Tuning a nanobody against a bacterial KTSC domain

The surface in question belongs to a bacterial KTSC domain-containing protein. It centres on a beta strand rich in alanine and glycine, with a neighbouring strand, a helix and the chain's tail around it. The binder, a nanobody, covers this patch with its CDR3 loop. Nothing here has been measured: the structures are computed, and every binding outcome is a prediction.

Target sequence: MHGLDSLSLAAAGYDAREKELTLAFRHGGIYRYFGVPRRAYRALMRAESKGQFFTGQIRGHYRFEKLDSP

Starting nanobody: QVQLVESGGGLVQAGGSLRLSCAVSGRTLSKAFIGWFRQAPGKEREFVAGIRWSSGSTYVADSAKGRFTISRDNAKNSVYLQMDSLKPEDTALYYCAALVRPWSDFEFHPILFHYWGQGTQVTVSS

The two are predicted to dock like this:
Amino acid sequence: MHGLDSLSLAAAGYDAREKELTLAFRHGGIYRYFGVPRRAYRALMRAESKGQFFTGQIRGHYRFEKLDSP
Amino acid sequence: QVQLVESGGGLVQAGGSLRLSCAVSGRTLSKAFIGWFRQAPGKEREFVAGIRWSSGSTYVADSAKGRFTISRDNAKNSVYLQMDSLKPEDTALYYCAALVRPWSDFEFHPILFHYWGQGTQVTVSS
């Protein structure tokens, strides 16, 4: 079992005008990522493993902040 | 603070109709997304239908398309779910929920909604 298995993505929201991606994790809170192009959002939504896509393509690639609520 | 009060649930025979109402009060809803979710015993809460308050744009889950219609009434600050051709599988506790500042595109998942009503029971007998 990997630590990433406990950090499952529950839902995503995307604001194309602001290029902001909001990710809600089932057990890890809500995060807003900045400067995220629409193609990255669409690739995330199409990914077979959204968790692996997040780890490989989103985490560490964009500035972010943790949100208290959606 | 937003308050949501559902009404209109009840017992109906299969093939029948019900209209659920969600009265919304509190903060201004000009940009809100109002959604209906349902939860059957032993199941997770699932999206049924939703509406963007500002544009009137509506969204209906595949399981409800062609049978359920969502609408709003600006004067009464209310959202309605018209449920036609009801099936026993529609039996559930129905919740109204609000997302005050929705994204331009988002998944209609309960975790993204902050405000919830207490629910109204819909029971469809065969």

Numbering runs sequentially along each chain, without an antibody scheme. At the outset, binder S104 and D105 pair their backbones with target Y14, and binder E107 does the same with target A12. Binder W103 rests on target G13, Y14, T22 and P70, while binder H109, I111 and L112 cover the nearby alanines. Each step makes substitutions in the binder and is compared with the current lead, initially this design.

Step 1. Problem: Classify the D105G, L112I variant as affinity-enhancing, affinity-reducing or neutral. Solution: Predicted to be strongly affinity-reducing. The variant has no reliable docked position. Glycine removes the side chain that hydrogen-bonds to target Y41 and may loosen the loop, while isoleucine reshapes the contact with target A11. Either could be responsible.

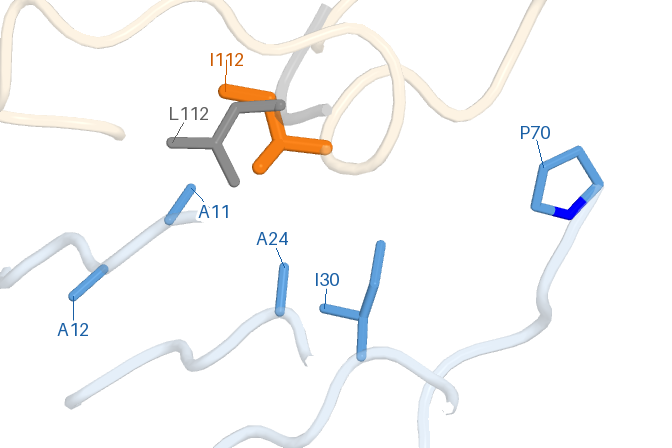
L112I near target A11, A12 and A24, with the old side chain gray, the new one orange and target residues blue. These views use one predicted model apiece and draw its polar contacts as dashes; the text follows the consensus of the predictions, so the two can differ.

Step 2. Problem: Do D105E, F106L and L112E do anything to binding? Solution: Yes, they are predicted to weaken it greatly. No convincing complex emerges. Glutamate keeps the charge at 105 but may overreach target Y41, and at 112 it brings charge to the nonpolar target A11. F106 only grazes the target, so the cost of changing it is unclear.

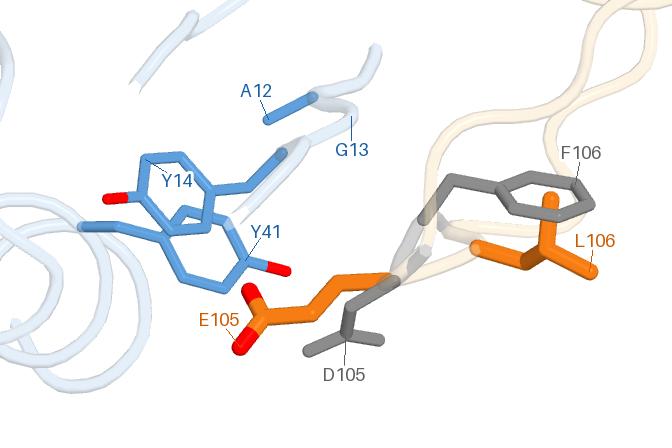
D105E and F106L near target A12, Y14 and Y41, with the variant laid onto the earlier pose.

Step 3. Problem: Would D105P, E107L and H114R make a stronger or a weaker candidate? Solution: Much weaker, the prediction suggests. The binder shifts: position 105 leaves target Y14 and Y41, and the backbone at 107 pairs with target A10 instead of A12. Proline has no backbone NH to donate, which may help unsettle the pairing. R114 merely brushes the target's tail.

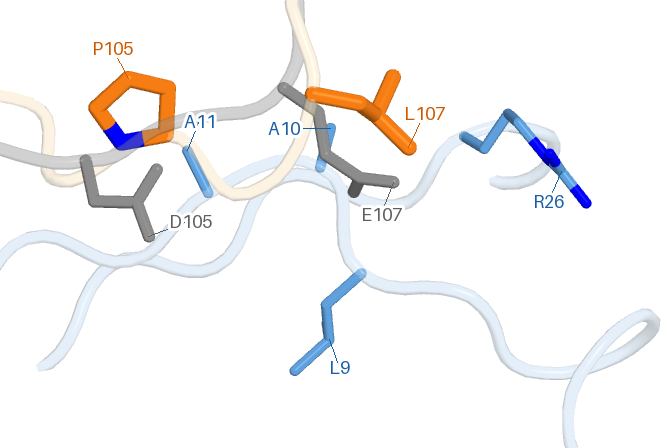
E107L and D105P near target A10 and A11, with the old binder laid onto the new pose.

Step 4. Problem: Would S104R, D105K and L112E be a step backward? Solution: Yes, predicted binding worsens sharply. The binder's placement becomes uncertain. Long, positive side chains replace the short ones that hydrogen-bond to the backbone of target Y14 and A16 and to target Y41, and they probably fit those close quarters poorly. The new charge at 112 may also hurt.

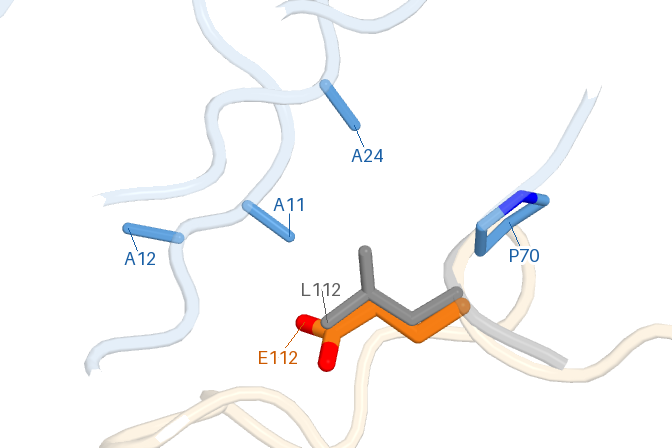
L112E near target A11, A12 and A24, with the variant laid onto the earlier pose.

Step 5. Problem: Is binding gained or reduced with R101S, F106D and L112Y? Solution: Greatly reduced in the model, with no dependable pose. R101 has no lasting target contact in the lead, and F106 hardly any. Tyrosine may be awkward where L112 meets target A11, or aspartate at 106 may disturb the loop's shape.

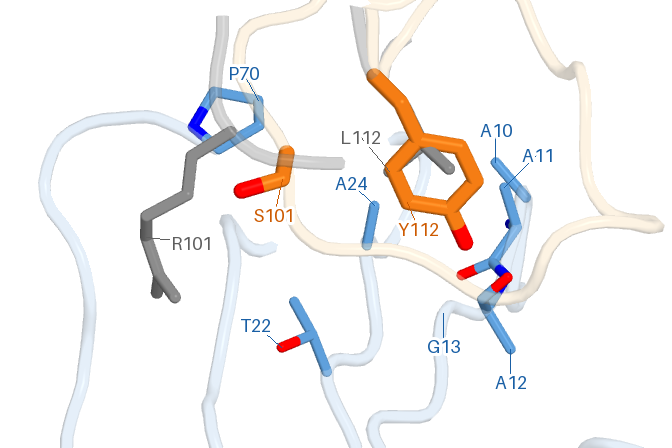
L112Y and R101S near target A11, A24 and P70, with the variant laid onto the earlier pose.

Step 6. Problem: How should the P102Y, S104D variant be classified? Solution: Predicted to be affinity-enhancing, so it becomes the current lead. D104 keeps the backbone pairing with target Y14 and the hydrogen bond to the backbone of target A16, and now also packs against A16, despite the like charge of target D15 nearby. Y102 only skims D15. Binder R101 joins the interface, with a salt bridge to target E20, packing on R32 and a hydrogen bond to the backbone of P70. Binder W103 gains contact with target D15 but loses its hydrogen bond to T22, and binder E107 and I111 lose some packing. Removing proline may let the loop settle differently, but neither substitution is tested alone.

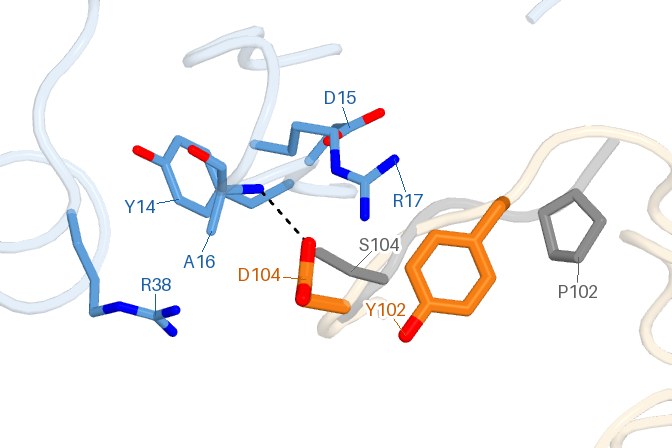
S104D and P102Y near target Y14, D15 and A16.

Step 7. Problem: Do D104R, D105Q and L112Y affect binding at all? Solution: Yes, they are expected to weaken it severely. The model cannot place the binder with confidence. Arginine might seem a good partner for target D15, but the variant gives up the short aspartates that hydrogen-bond to target A16 and Y41, and adds bulk beside target A11.

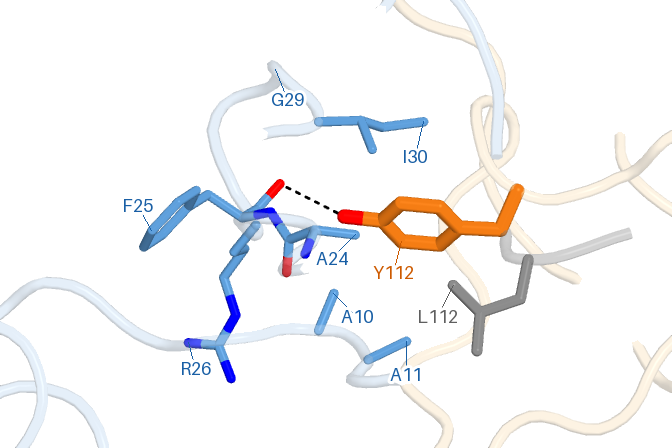
L112Y near target A10, A11, A24 and I30.

Step 8. Problem: Would Y102Q with F106Y be a stronger or a weaker candidate? Solution: Far weaker, by prediction. Both positions remain on the fringe, 102 by target D15 and 106 by target A12, G13 and Y41. Binder W103 loses its packing on target P70, and binder E107 loses a hydrogen bond to the backbone of target A12. These modest changes do not readily explain so large a drop.

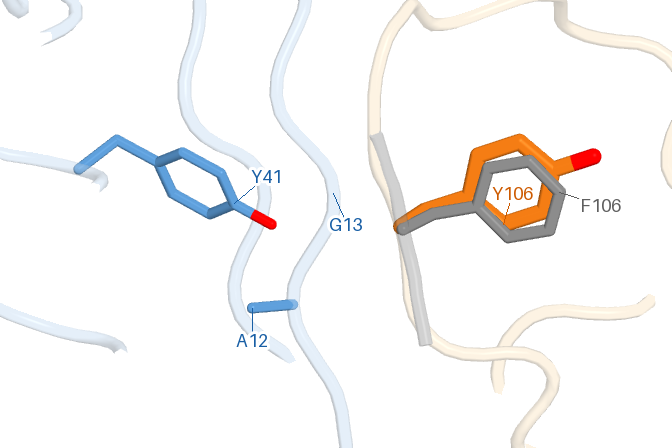
F106Y near target A12, G13 and Y41.

Step 9. Problem: Would R101G with I111P set the binder back? Solution: Yes, computed binding is much worse, and no clear pose remains. Glycine removes the arginine that reaches target E20, R32 and P70. Proline replaces the isoleucine lying on target A24 and restricts the backbone, so both contacts and loop shape may suffer.

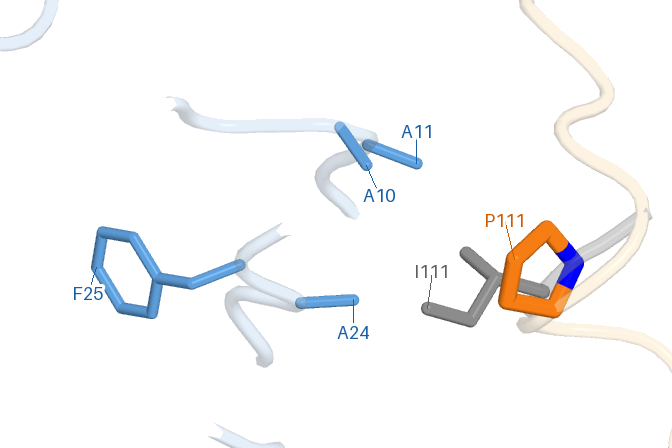
I111P near target A10, A11 and A24, with the variant laid onto the earlier pose.

Step 10. Problem: Is binding gained or reduced with R101D, D105W and F106D? Solution: Heavily reduced, according to the model, which finds no trustworthy docking. Aspartate at 101 would repel the salt-bridge partner, target E20, and tryptophan is probably too large for the place D105 holds beside target Y41. Position 106 also loses its aromatic ring.

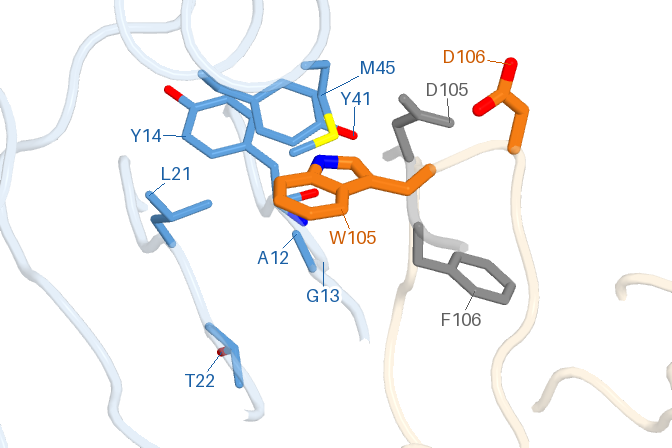
D105W and F106D near target A12, Y14 and Y41, with the variant laid onto the earlier pose.

Step 11. Problem: Classify the D104T, D105Y, F106I variant. Solution: Predicted to be strongly affinity-reducing. The loop slides along the target strand. T104 pairs with target A12 instead of Y14 and takes over the hydrogen bond to Y41, I106 pairs with target A10, and Y105 is left almost free. Binder W103 leaves target G13 and Y14. The new pairing appears to be a poor substitute for the old.

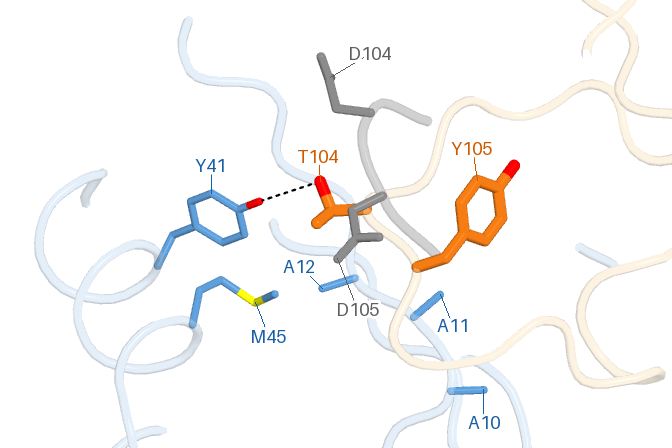
D104T and D105Y near target A11, A12 and Y41, with the old binder laid onto the new pose.

Step 12. Problem: Do F106Q, H109F and I111M do anything to binding? Solution: Yes, the model has them weakening it greatly, with no settled position on the target. H109 covers target A10 and A11, and I111 covers A24. Nonpolar replacements look reasonable for alanines, so the cause may be their shape or the lost ring at 106.

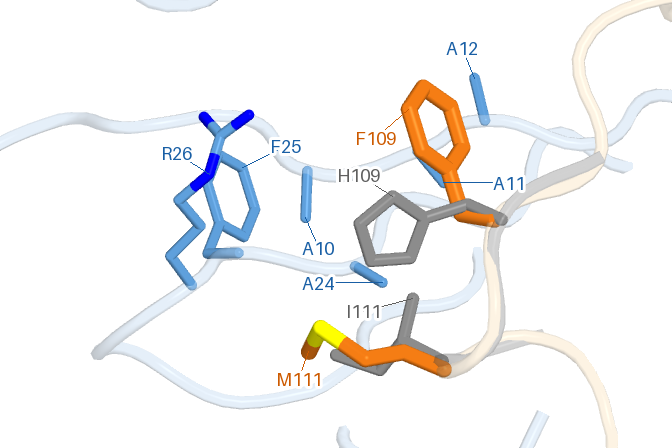
I111M and H109F near target A10, A11 and A24, with the variant laid onto the earlier pose.

Step 13. Problem: Would R101N, W103F and L112K make a stronger or a weaker candidate? Solution: Much weaker, it seems from the prediction, which leaves the pose unresolved. Phenylalanine offers less surface than the tryptophan spanning target G13, Y14, D15, T22 and P70. Asparagine cannot form the salt bridge to target E20, and lysine brings charge to target A11. All are plausible costs.

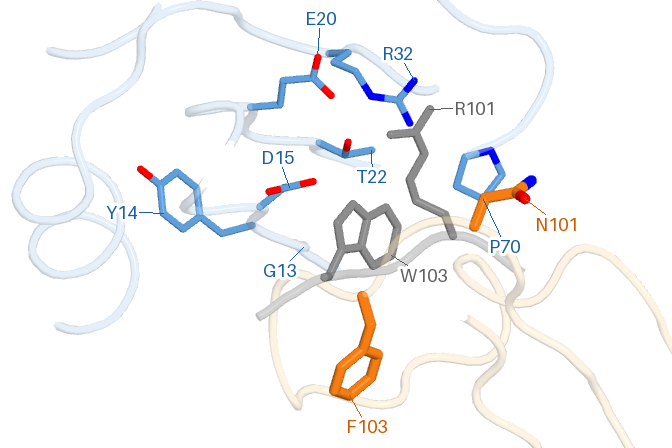
R101N and W103F near target Y14, E20, T22 and P70, with the variant laid onto the earlier pose.

Step 14. Problem: Would S57T, Y102N and H114R be a step backward? Solution: No, a predicted step forward, and this variant becomes the current lead. H114 packs on target P70; the longer arginine keeps that contact and both packs on and hydrogen-bonds to target S69. Binder R101 trades packing on target R32 for P70 and gains a hydrogen bond to the backbone of S69. Binder I111 regains target A10, while binder W103 loses P70. T57, in CDR2, makes no lasting contact, and N102 only grazes target D15. A better hold on the tail is a likely explanation, though H114R is not isolated and did not rescue step 3.

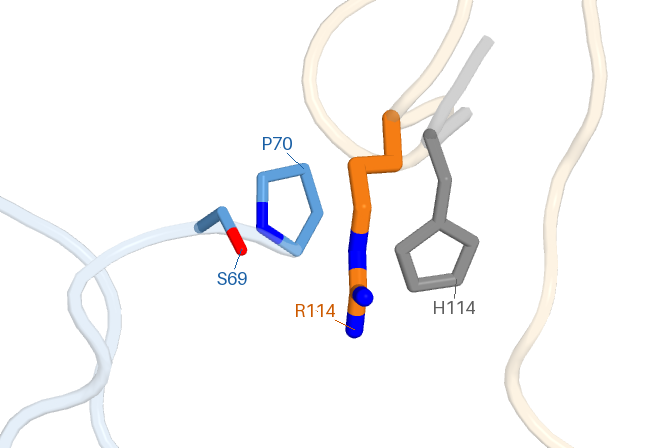
H114R beside target S69 and P70.

Step 15. Problem: Is binding gained or reduced with D105F, H109L and L112F? Solution: Sharply reduced, as computed. In a shifted pose, F112 spreads over target A10, A24, I30 and P70, and L109 meets target A10 and R26. However, F105 abandons target Y14 and Y41 for A11, and binder W103 leaves target G13 and Y14. Extra nonpolar contact apparently does not repay the lost pairing.

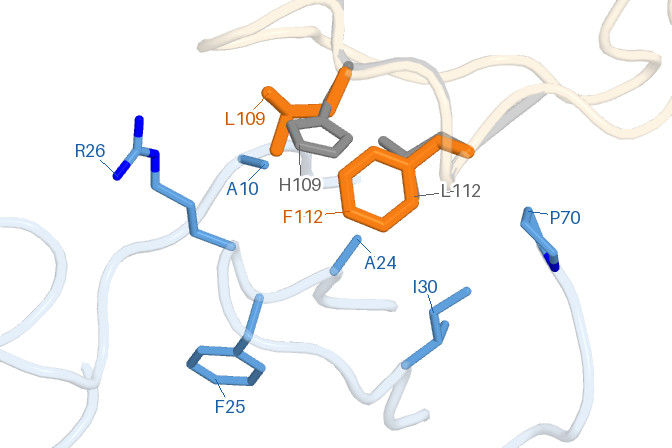
L112F and H109L near target A10, A24, R26 and I30, with the old binder laid onto the new pose.

Step 16. Problem: How should the D105M, F106M, R114V variant be classified? Solution: Predicted to be affinity-reducing. The pose shifts, and M105 loses target Y14 and Y41. M106 pairs with target A10 and packs on L9, A10, A11 and K50, which may partly compensate. V114 keeps target P70 but has no side-chain donor for a hydrogen bond to S69.

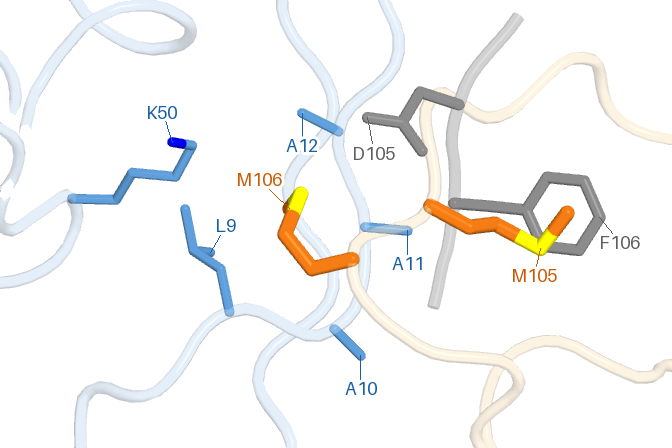
F106M and D105M near target L9, A10, A11 and K50, with the old binder laid onto the new pose.

The best design overall comes from step 14. It carries S57T, P102N, S104D and H114R relative to the start, is predicted to bind better, and has a confidently modelled interface.

Final nanobody: QVQLVESGGGLVQAGGSLRLSCAVSGRTLSKAFIGWFRQAPGKEREFVAGIRWSSGTTYVADSAKGRFTISRDNAKNSVYLQMDSLKPEDTALYYCAALVRNWDDFEFHPILFRYWGQGTQVTVSS

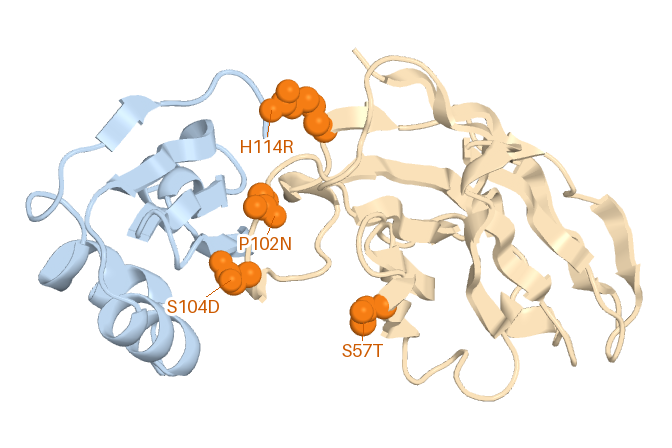
The final complex, with the target pale blue, the binder pale orange and the side chains that differ from the start as orange spheres.

What does this target want? The predictions favor a CDR3 that pairs with its strand in one alignment: binder 104 and 105 against target Y14, and binder 107 against target A12. They favor a short hydrogen-bonding side chain at 104, aspartate at 105 for target Y41, and glutamate at 107 to reach target A12 and M45. The broad ring of binder W103 covers target G13 to D15 and T22, and binder H109, I111 and L112 give compact cover to the target's alanines. Arginines at 101 and 114 suit the target's tail at S69 and P70.

The predictions argue against long, positive side chains at 104, charge or aromatic bulk at 112, and nonpolar packing gained by sliding the loop. Every variant that replaces binder D105, F106 or L112 fares worse, even though F106 scarcely meets the target. Those substitutions always come with others, so the case for keeping each residue is suggestive rather than settled.